The target is a protein from the PVC group of bacteria that contains an RNA polymerase sigma-70 region 2 domain. The site addressed here was a largely helical surface of leucines, alanines and tyrosines, bordered by arginines. The binder was a four-helix miniprotein of 70 residues.

Target sequence: MPDPKDEHERFTRLFVAHEPDVLRAILPFVPHRADAREVLQETAVALWRHFDSYDPARPFAAWACGFARVEVLRFLRGASRRRQLTERAAAALMTTRGEMAGELGEQEAHLRTCLGRLPAAQRAVVEGYYLHDRPVEALARDTGLTAEAVYKTLQRARRALAECVRGKTFAGDRHD

Starting binder: MSAEEAVRELIKDGGTADDILSVIDDGDKELLGILQRVLPRLIDSGDDLSEEQKDRVMDFYLSAMFRRNR

In silico complex, binder last:
Amino acid sequence: MPDPKDEHERFTRLFVAHEPDVLRAILPFVPHRADAREVLQETAVALWRHFDSYDPARPFAAWACGFARVEVLRFLRGASRRRQLTERAAAALMTTRGEMAGELGEQEAHLRTCLGRLPAAQRAVVEGYYLHDRPVEALARDTGLTAEAVYKTLQRARRALAECVRGKTFAGDRHD
Amino acid sequence: MSAEEAVRELIKDGGTADDILSVIDDGDKELLGILQRVLPRLIDSGDDLSEEQKDRVMDFYLSAMFRRNR
């Protein structure tokens, strides 16, 4: 029985040697390079998962490109679905254009009331991030927090605002 | 299909504000205002949304609200 470490090293050597051929098979269908590298990574995962079934008499590139084709189709199906949903959402928004302008003022006033209920430190971070387009790193410097703590502060504030916007008080409604 | 239903399906698929903004003019303040109106309805009626999806909706709402007022 082959040592798993030896098999991993053998796979890595084969994949690295043939990576350009696999990428060349992906690029015609997925021309955006960042997306093509994601497909290549998923292909590598699938190849490793099935490496036990690889026939060494068969050219590795031919075997690998078969897996790449499957991963390309999976990518295109997901991208097609996302694009269709996005276009549908955009079309629906355009169809409702102009018919609801009066209610926006009430929603904005309600959100401002909810913002006023946030602890001052949380409100400052929310306003810096959303109103003033301050990057998280700048907010961290201004508040003496780590970037991670700023992200957590934003998350907590968004949760509190979501509850307030639904017309419930912070104290009166808790959801797990 | 209503705007609320269409945006809900996109969010459930893992979509973001960037997806929508990539196909409409993000300087179009009327569309941003409509999005601002739709997003609270998703939060209010979002029993089928995960906490991460609700957080993402709230992020969109705040972004849309402050962009419209700039």

All structures and binding outcomes below came from computational prediction, and none was measured. Each mutant was made from the running best and compared with it. Residues numbered up to 70 are the binder's, and all higher numbers are the target's.

## Mutant 1: position 34

The swap was isoleucine 34 to alanine, in helix 3, where Ile34 had rested against the target's Leu93 and Thr96. The sequence containing it was predicted to bind more tightly and became the running best. Ala34 touched Leu93 and Arg97, while the binder's Gly14 gained a backbone hydrogen bond to Arg82. The smaller side chain may have let the helix settle more comfortably against the target.

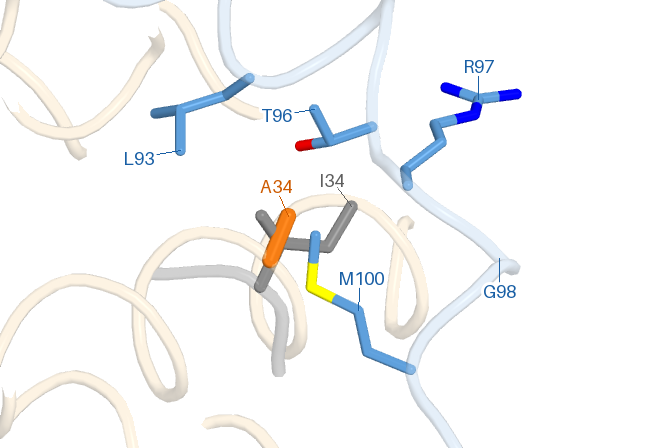
Isoleucine 34 to alanine near Leu93, Thr96 and Arg97, with the old side chain gray, the new one orange and target residues blue. Dashes in these pictures mark polar contacts in a single prediction; the text goes by what most predictions agree on, which may be fewer bonds.

## Mutant 2: position 20

Isoleucine 20 to phenylalanine replaced a helix 2 residue that only grazed the target's Thr86 and Ala89. Predicted engagement of the target persisted essentially unchanged, and the swap was not kept. The ring packed against Thr86, Ala89, Ala90 and Leu93, but the Gly14 bond and the contact of Ala34 with Arg97 disappeared, perhaps offsetting that gain.

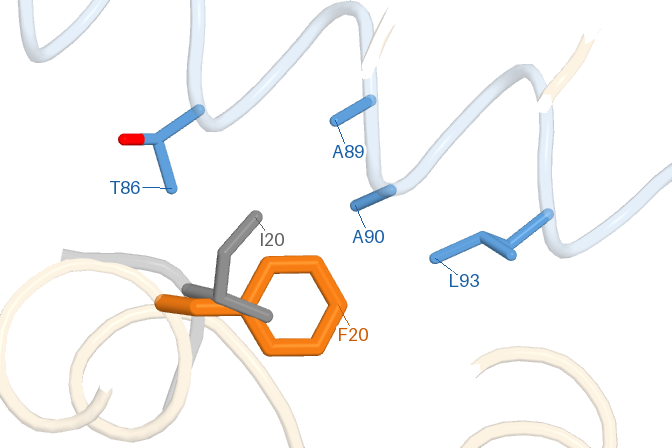
Isoleucine 20 to phenylalanine beside Thr86, Ala89, Ala90 and Leu93.

## Mutant 3: position 44

Asp44, in helix 3, lay against the target's Arg166. When aspartate 44 to serine was introduced, modelled binding held steady, so the running best stood. Serine also touched Arg166, suggesting that this contact did not depend on a negative charge.

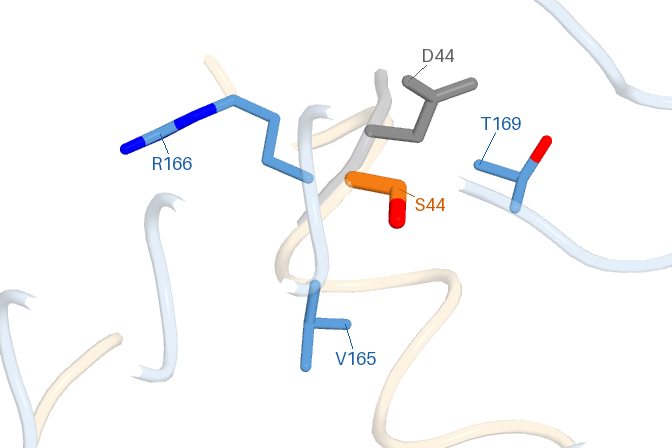
Aspartate 44 to serine near Val165 and Arg166.

## Mutant 4: positions 6, 58 and 63

This mutant combined alanine 6 to arginine, methionine 58 to leucine and serine 63 to asparagine. Ala6 had touched the target's Arg88 and Ala89, Met58 had packed against Arg158, Leu161 and Ala162, and Ser63 had brushed Tyr130. In predicted binding, the variant was severely impaired and was discarded.

The binder sat differently: Arg6 found no stable partner, Leu58 missed Leu161, and Asn63 lay against Tyr130. Arginine's bulk and charge near Arg88, or leucine's shorter reach, could have been responsible, but the swaps were not separated.

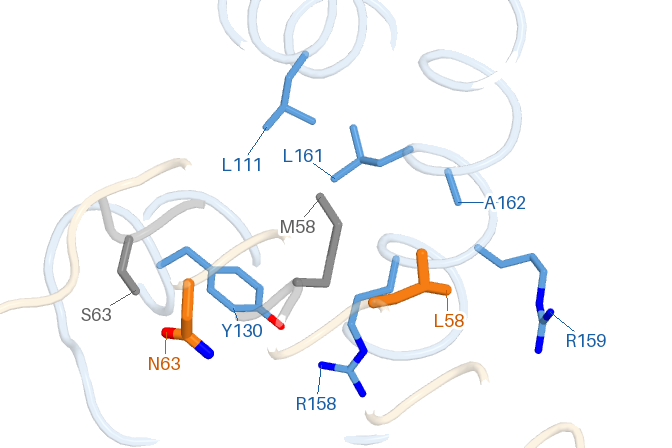
Methionine 58 to leucine and serine 63 to asparagine near Tyr130, Arg158, Leu161 and Ala162.

## Mutant 5: positions 62 and 70

Leucine 62 to aspartate was paired with arginine 70 to asparagine. Leu62, in helix 4, had nestled among the target's Leu111, Tyr130, Arg158 and Leu161, while the terminal Arg70 barely reached Asp133. This sequence was predicted to bind far more loosely and was dropped. No reliable placement of the binder emerged. Burying a carboxylate in a largely nonpolar pocket was the likelier cause, since charged groups are costly to remove from water.

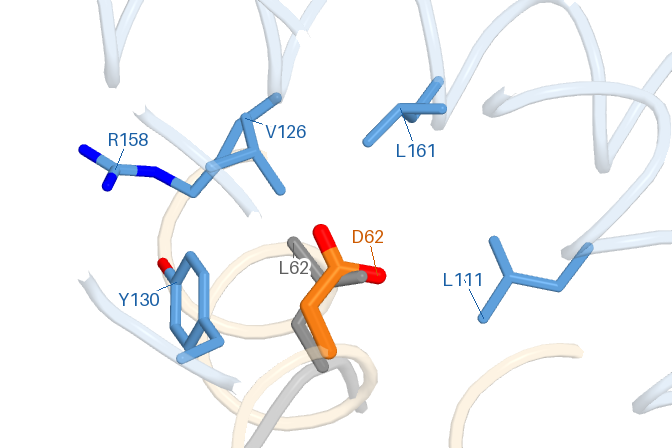
Leucine 62 to aspartate, overlaid on the earlier design's pose, among Leu111, Tyr130, Arg158 and Leu161.

## Mutant 6: positions 3, 30 and 37

The swaps were alanine 3 to phenylalanine, glutamate 30 to glycine and arginine 37 to aspartate. Ala3 had touched the target's Ala92 and Leu93, Glu30 had formed a salt bridge with Arg97, and Arg37 had rested on Met100. Predicted engagement waned sharply, and none was retained.

Phe3 added contact with Ala89, but Gly30 gave up the salt bridge. Asp37 hydrogen-bonded to Gln107 while sitting near the like-charged Glu103. Repulsion, the lost bridge and glycine's tendency to loosen helices may all have contributed.

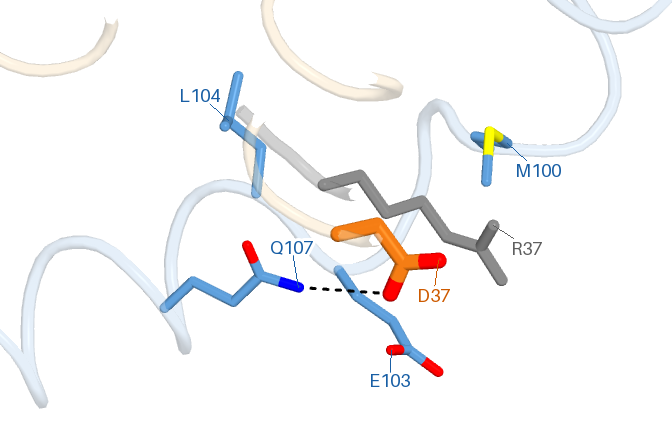
Arginine 37 to aspartate near Met100, Glu103 and Gln107.

## Mutant 7: positions 14 and 36

The backbone of Gly14, in a loop, bonded to the target's Arg82, while Gln36 touched Leu104 and hydrogen-bonded to Glu108. With glycine 14 to lysine and glutamine 36 to tyrosine introduced, modelled binding declined, and the pair was rejected. Both bonds vanished, as did the salt bridge from the binder's Asp13 to Arg82, although Tyr36 still touched Leu104. Lysine may have been unwelcome beside an arginine, or tyrosine a poor substitute for the amide.

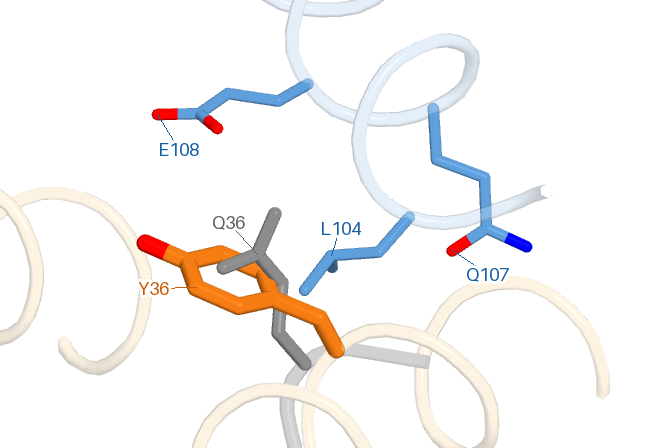
Glutamine 36 to tyrosine near Leu104, Gln107 and Glu108.

## Mutant 8: position 37

Arginine 37 to histidine changed the helix 3 residue lying on the target's Met100. The variant was about unchanged in predicted binding and was not adopted. His37 kept that contact and hydrogen-bonded to Glu103, while the Gly14 bond was lost. Arginine's length and charge appeared dispensable here.

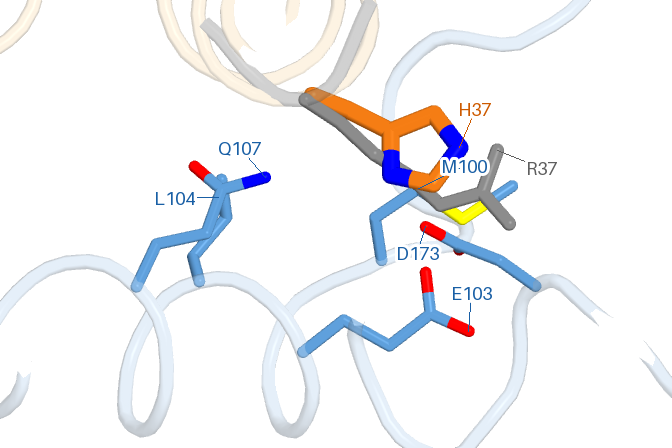
Arginine 37 to histidine near Met100 and Glu103.

## Mutant 9: position 44

Aspartate 44 to asparagine revisited the contact with the target's Arg166. The sequence was predicted to bind about as tightly as the running best, which stayed in place. Asn44 still touched Arg166. As with serine, removing the charge seemed to matter little.

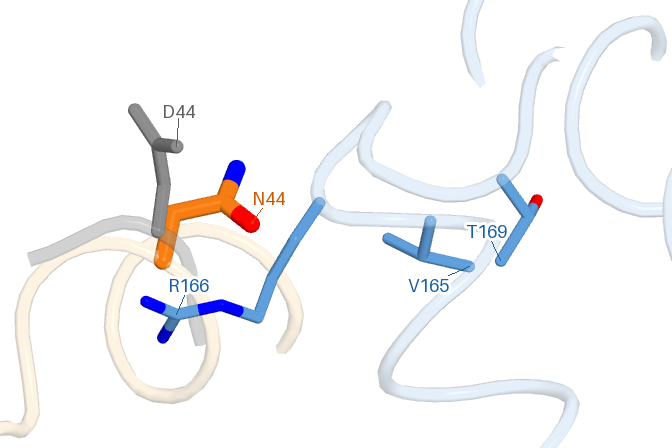
Aspartate 44 to asparagine near Val165 and Arg166.

## Mutant 10: position 10

Leucine 10 to tryptophan enlarged a helix 1 residue packed against the target's Leu85 and Thr86. Computed engagement remained much the same, so leucine stayed. Trp10 touched Leu85 and hydrogen-bonded to Thr86, but Asp13 and Gly14 lost their bonds to Arg82. The larger ring apparently traded one set of interactions for another.

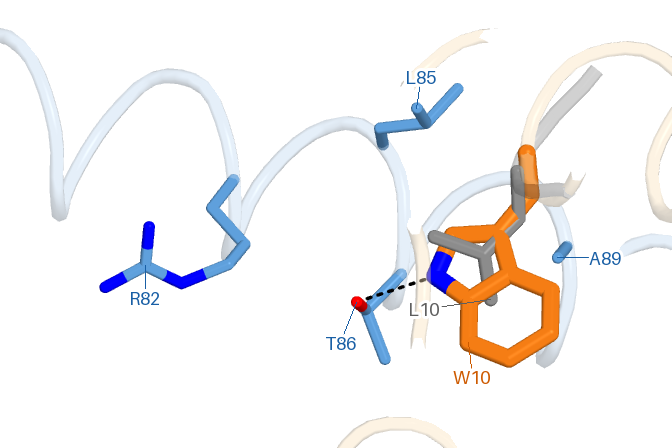
Leucine 10 to tryptophan near Arg82, Leu85 and Thr86.

## Mutant 11: positions 15 and 55

Gly15 skimmed the target's Arg82, and Asp55 formed a salt bridge with Arg158. When glycine 15 to glutamine and aspartate 55 to glutamine were introduced, predicted binding held steady, and neither was kept. Gln15 hydrogen-bonded to Thr86 and the Arg82 backbone, and Gln55 to Arg158 and the Gln155 backbone. These bonds, with a new salt bridge from the binder's Glu51 to Arg159, may have merely compensated for those lost by Asp13, Gly14 and Asp55.

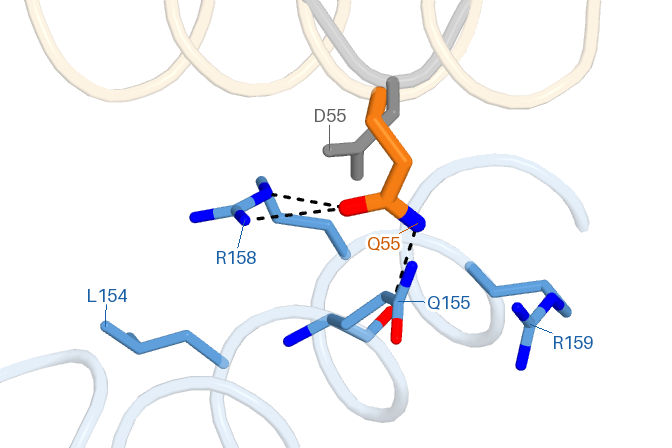
Aspartate 55 to glutamine near Gln155, Arg158 and Arg159.

## Mutant 12: positions 6, 20 and 37

This mutant joined alanine 6 to serine, isoleucine 20 to phenylalanine and arginine 37 to asparagine. Ala6 had contacted the target's Arg88 and Ala89, Ile20 had grazed Thr86 and Ala89, and Arg37 had lain on Met100. In predicted binding, the variant was improved, and it became the running best.

Ser6 kept Ala89, Asn37 kept Met100, and Phe20 again spread from Thr86 to Leu93. The binder's Tyr61 gained a hydrogen bond to Gln107, although Gly14 and Asp19 lost their bonds to Arg82. Phenylalanine alone had made little difference, so the gain probably involved the other swaps or the combination.

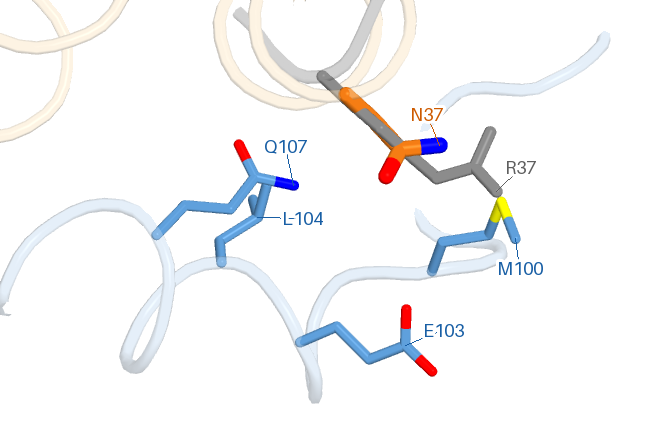
Arginine 37 to asparagine near Met100, Glu103 and Gln107.

## Mutant 13: positions 62 and 68

Leucine 62 to asparagine accompanied arginine 68 to methionine. Leu62 had filled the pocket between the target's Leu111, Tyr130, Arg158 and Leu161, while Arg68 touched Leu104 and formed a salt bridge with Glu108. The sequence was predicted to bind much more loosely and was set aside. Asn62 bonded to the Arg158 backbone but lost both leucines, and Met68 kept only Leu104. The new bond probably could not repay the lost packing and charge pairing.

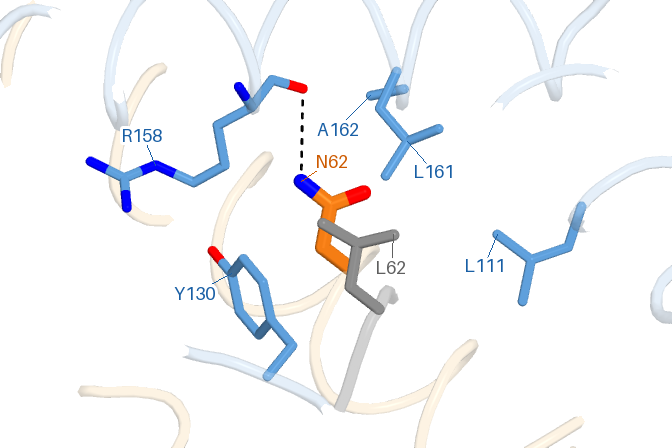
Leucine 62 to asparagine among Leu111, Tyr130, Arg158 and Leu161.

## Mutant 14: positions 24, 62 and 68

The swaps were isoleucine 24 to histidine, leucine 62 to threonine and arginine 68 to histidine. Ile24, in a loop, had barely met the target's Ala90, while Leu62 occupied its pocket and Arg68 paired with Glu108. Predicted engagement fell steeply, and the mutant was discarded. The binder could not be placed with confidence. Threonine, shorter and more polar than leucine, plausibly underfilled the pocket, though the histidines may have contributed.

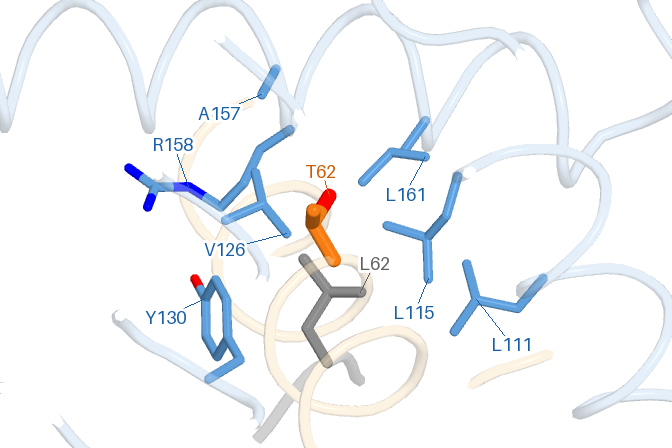
Leucine 62 to threonine, overlaid on the earlier design's pose, among Leu111, Tyr130 and Leu161.

## Mutant 15: positions 59, 62 and 63

Asp59 hydrogen-bonded to the target's Tyr130, Leu62 packed in the pocket beside it, and Ser63 brushed the same tyrosine. With aspartate 59 to glutamate, leucine 62 to arginine and serine 63 to valine introduced, modelled binding declined greatly, and the running best stood.

Glu59 bonded to Tyr129 instead, and Val63 made no lasting contact. Arg62 lay against Tyr129 and Tyr130 and paired with Asp133, away from the pocket's leucines. Again, the loss of nonpolar filling seemed the likeliest explanation.

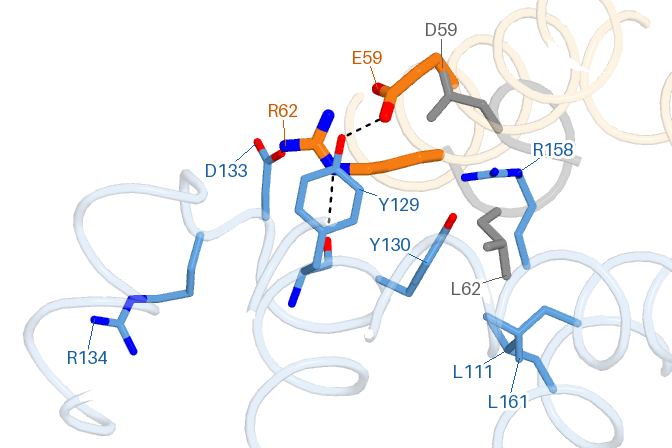
Leucine 62 to arginine and aspartate 59 to glutamate near Tyr129, Tyr130 and Asp133.

## Mutant 16: positions 40 and 43

Proline 40 to asparagine and isoleucine 43 to leucine both fell in helix 3. Pro40 had only just reached the target's Gln107, and Ile43 had packed against Arg166. The variant's predicted binding was improved, making it the running best.

Asn40 packed against Gln107, while Leu43 only grazed Val165 and Arg166. The binder's Gln36 gained a hydrogen bond to Gln107, and Val38 reached Leu93. Proline lacks a backbone amide hydrogen and leucine favors helices more than isoleucine, so either swap may have eased the helix into place.

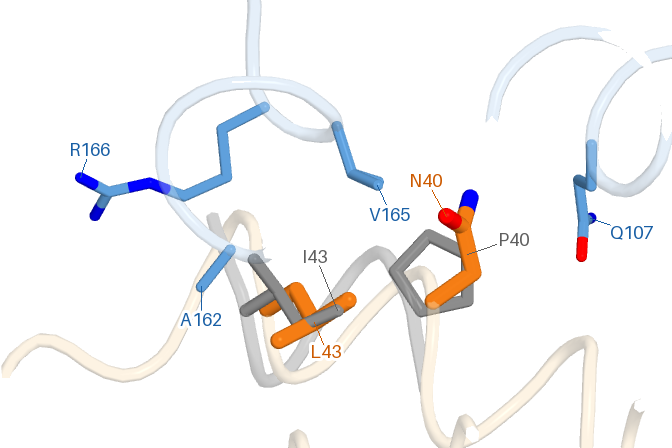
Proline 40 to asparagine and isoleucine 43 to leucine near Gln107, Val165 and Arg166.

## Mutant 17: position 59

Aspartate 59 to serine altered a hydrogen-bonding partner of the target's Tyr130. The sequence was predicted to bind with much the same tightness and was not carried forward. Ser59 preserved the bond and also touched Arg158, suggesting that a small polar group sufficed.

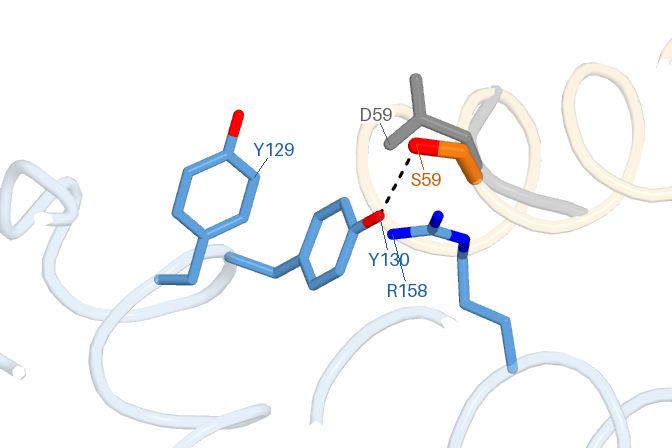
Aspartate 59 to serine near Tyr130 and Arg158.

## Mutant 18: positions 1 and 55

Methionine 1 to tryptophan was combined with aspartate 55 to tyrosine. Met1 had glanced off the target's Ala92, and Asp55 had paired with Arg158. Predicted engagement waned, and both swaps were rejected.

Trp1 packed against Leu85 and Arg88, Tyr55 hydrogen-bonded to Arg159, and Asp59 took over the salt bridge to Arg158. However, Gln36 and Tyr61 lost their bonds to Gln107, and Leu62 lost Arg158. Since glutamine at 55 had been tolerated in another pairing, the bulk of either ring was a likelier cause than the missing charge.

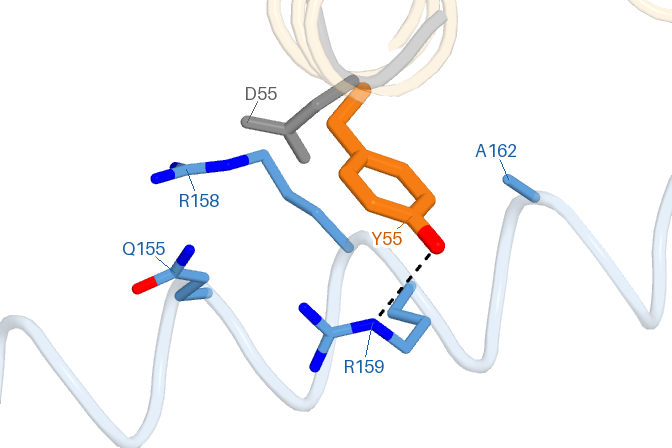
Aspartate 55 to tyrosine near Arg158 and Arg159.

## What the predictions favored

The best design was mutant 16, which had a confidently modelled interface and was predicted to bind far better than the start. It carried Ser6, Phe20, Ala34, Asn37, Asn40 and Leu43.

Final binder: MSAEESVRELIKDGGTADDFLSVIDDGDKELLGALQNVLNRLLDSGDDLSEEQKDRVMDFYLSAMFRRNR

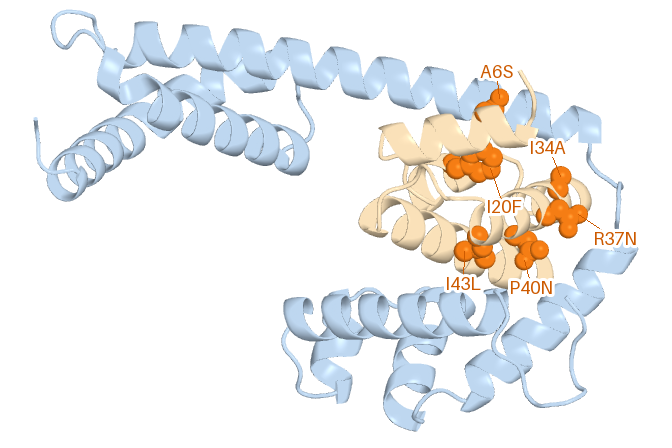
The final complex, with the target pale blue, the binder pale orange and side chains differing from the start as orange spheres.

The predictions favored a binder covering two nonpolar patches. At one, Leu62, flanked by Met58, Met65 and Phe66, packed into the surface around the target's Leu111, Tyr130 and Leu161. Every mutant with a polar or charged residue at 62 fared far worse, although each carried other swaps. At the other, Leu10, Phe20, Leu31 and Ala34 covered the target's helix from Leu85 to Leu93, with small side chains preferred at 34 and probably at 6.

Around these patches, the best model paired Glu9, Asp13, Glu30 and Asp55 with target arginines, Arg68 with Glu108, and the neutral amides at 36, 37 and 40 with Gln107. Positions 44 and 59 accepted small uncharged polar residues. Above all, the predictions argued against polarity at 62, and more tentatively against like charges near the target's Glu103 or arginines, proline at 40, and large rings at 1 or 55.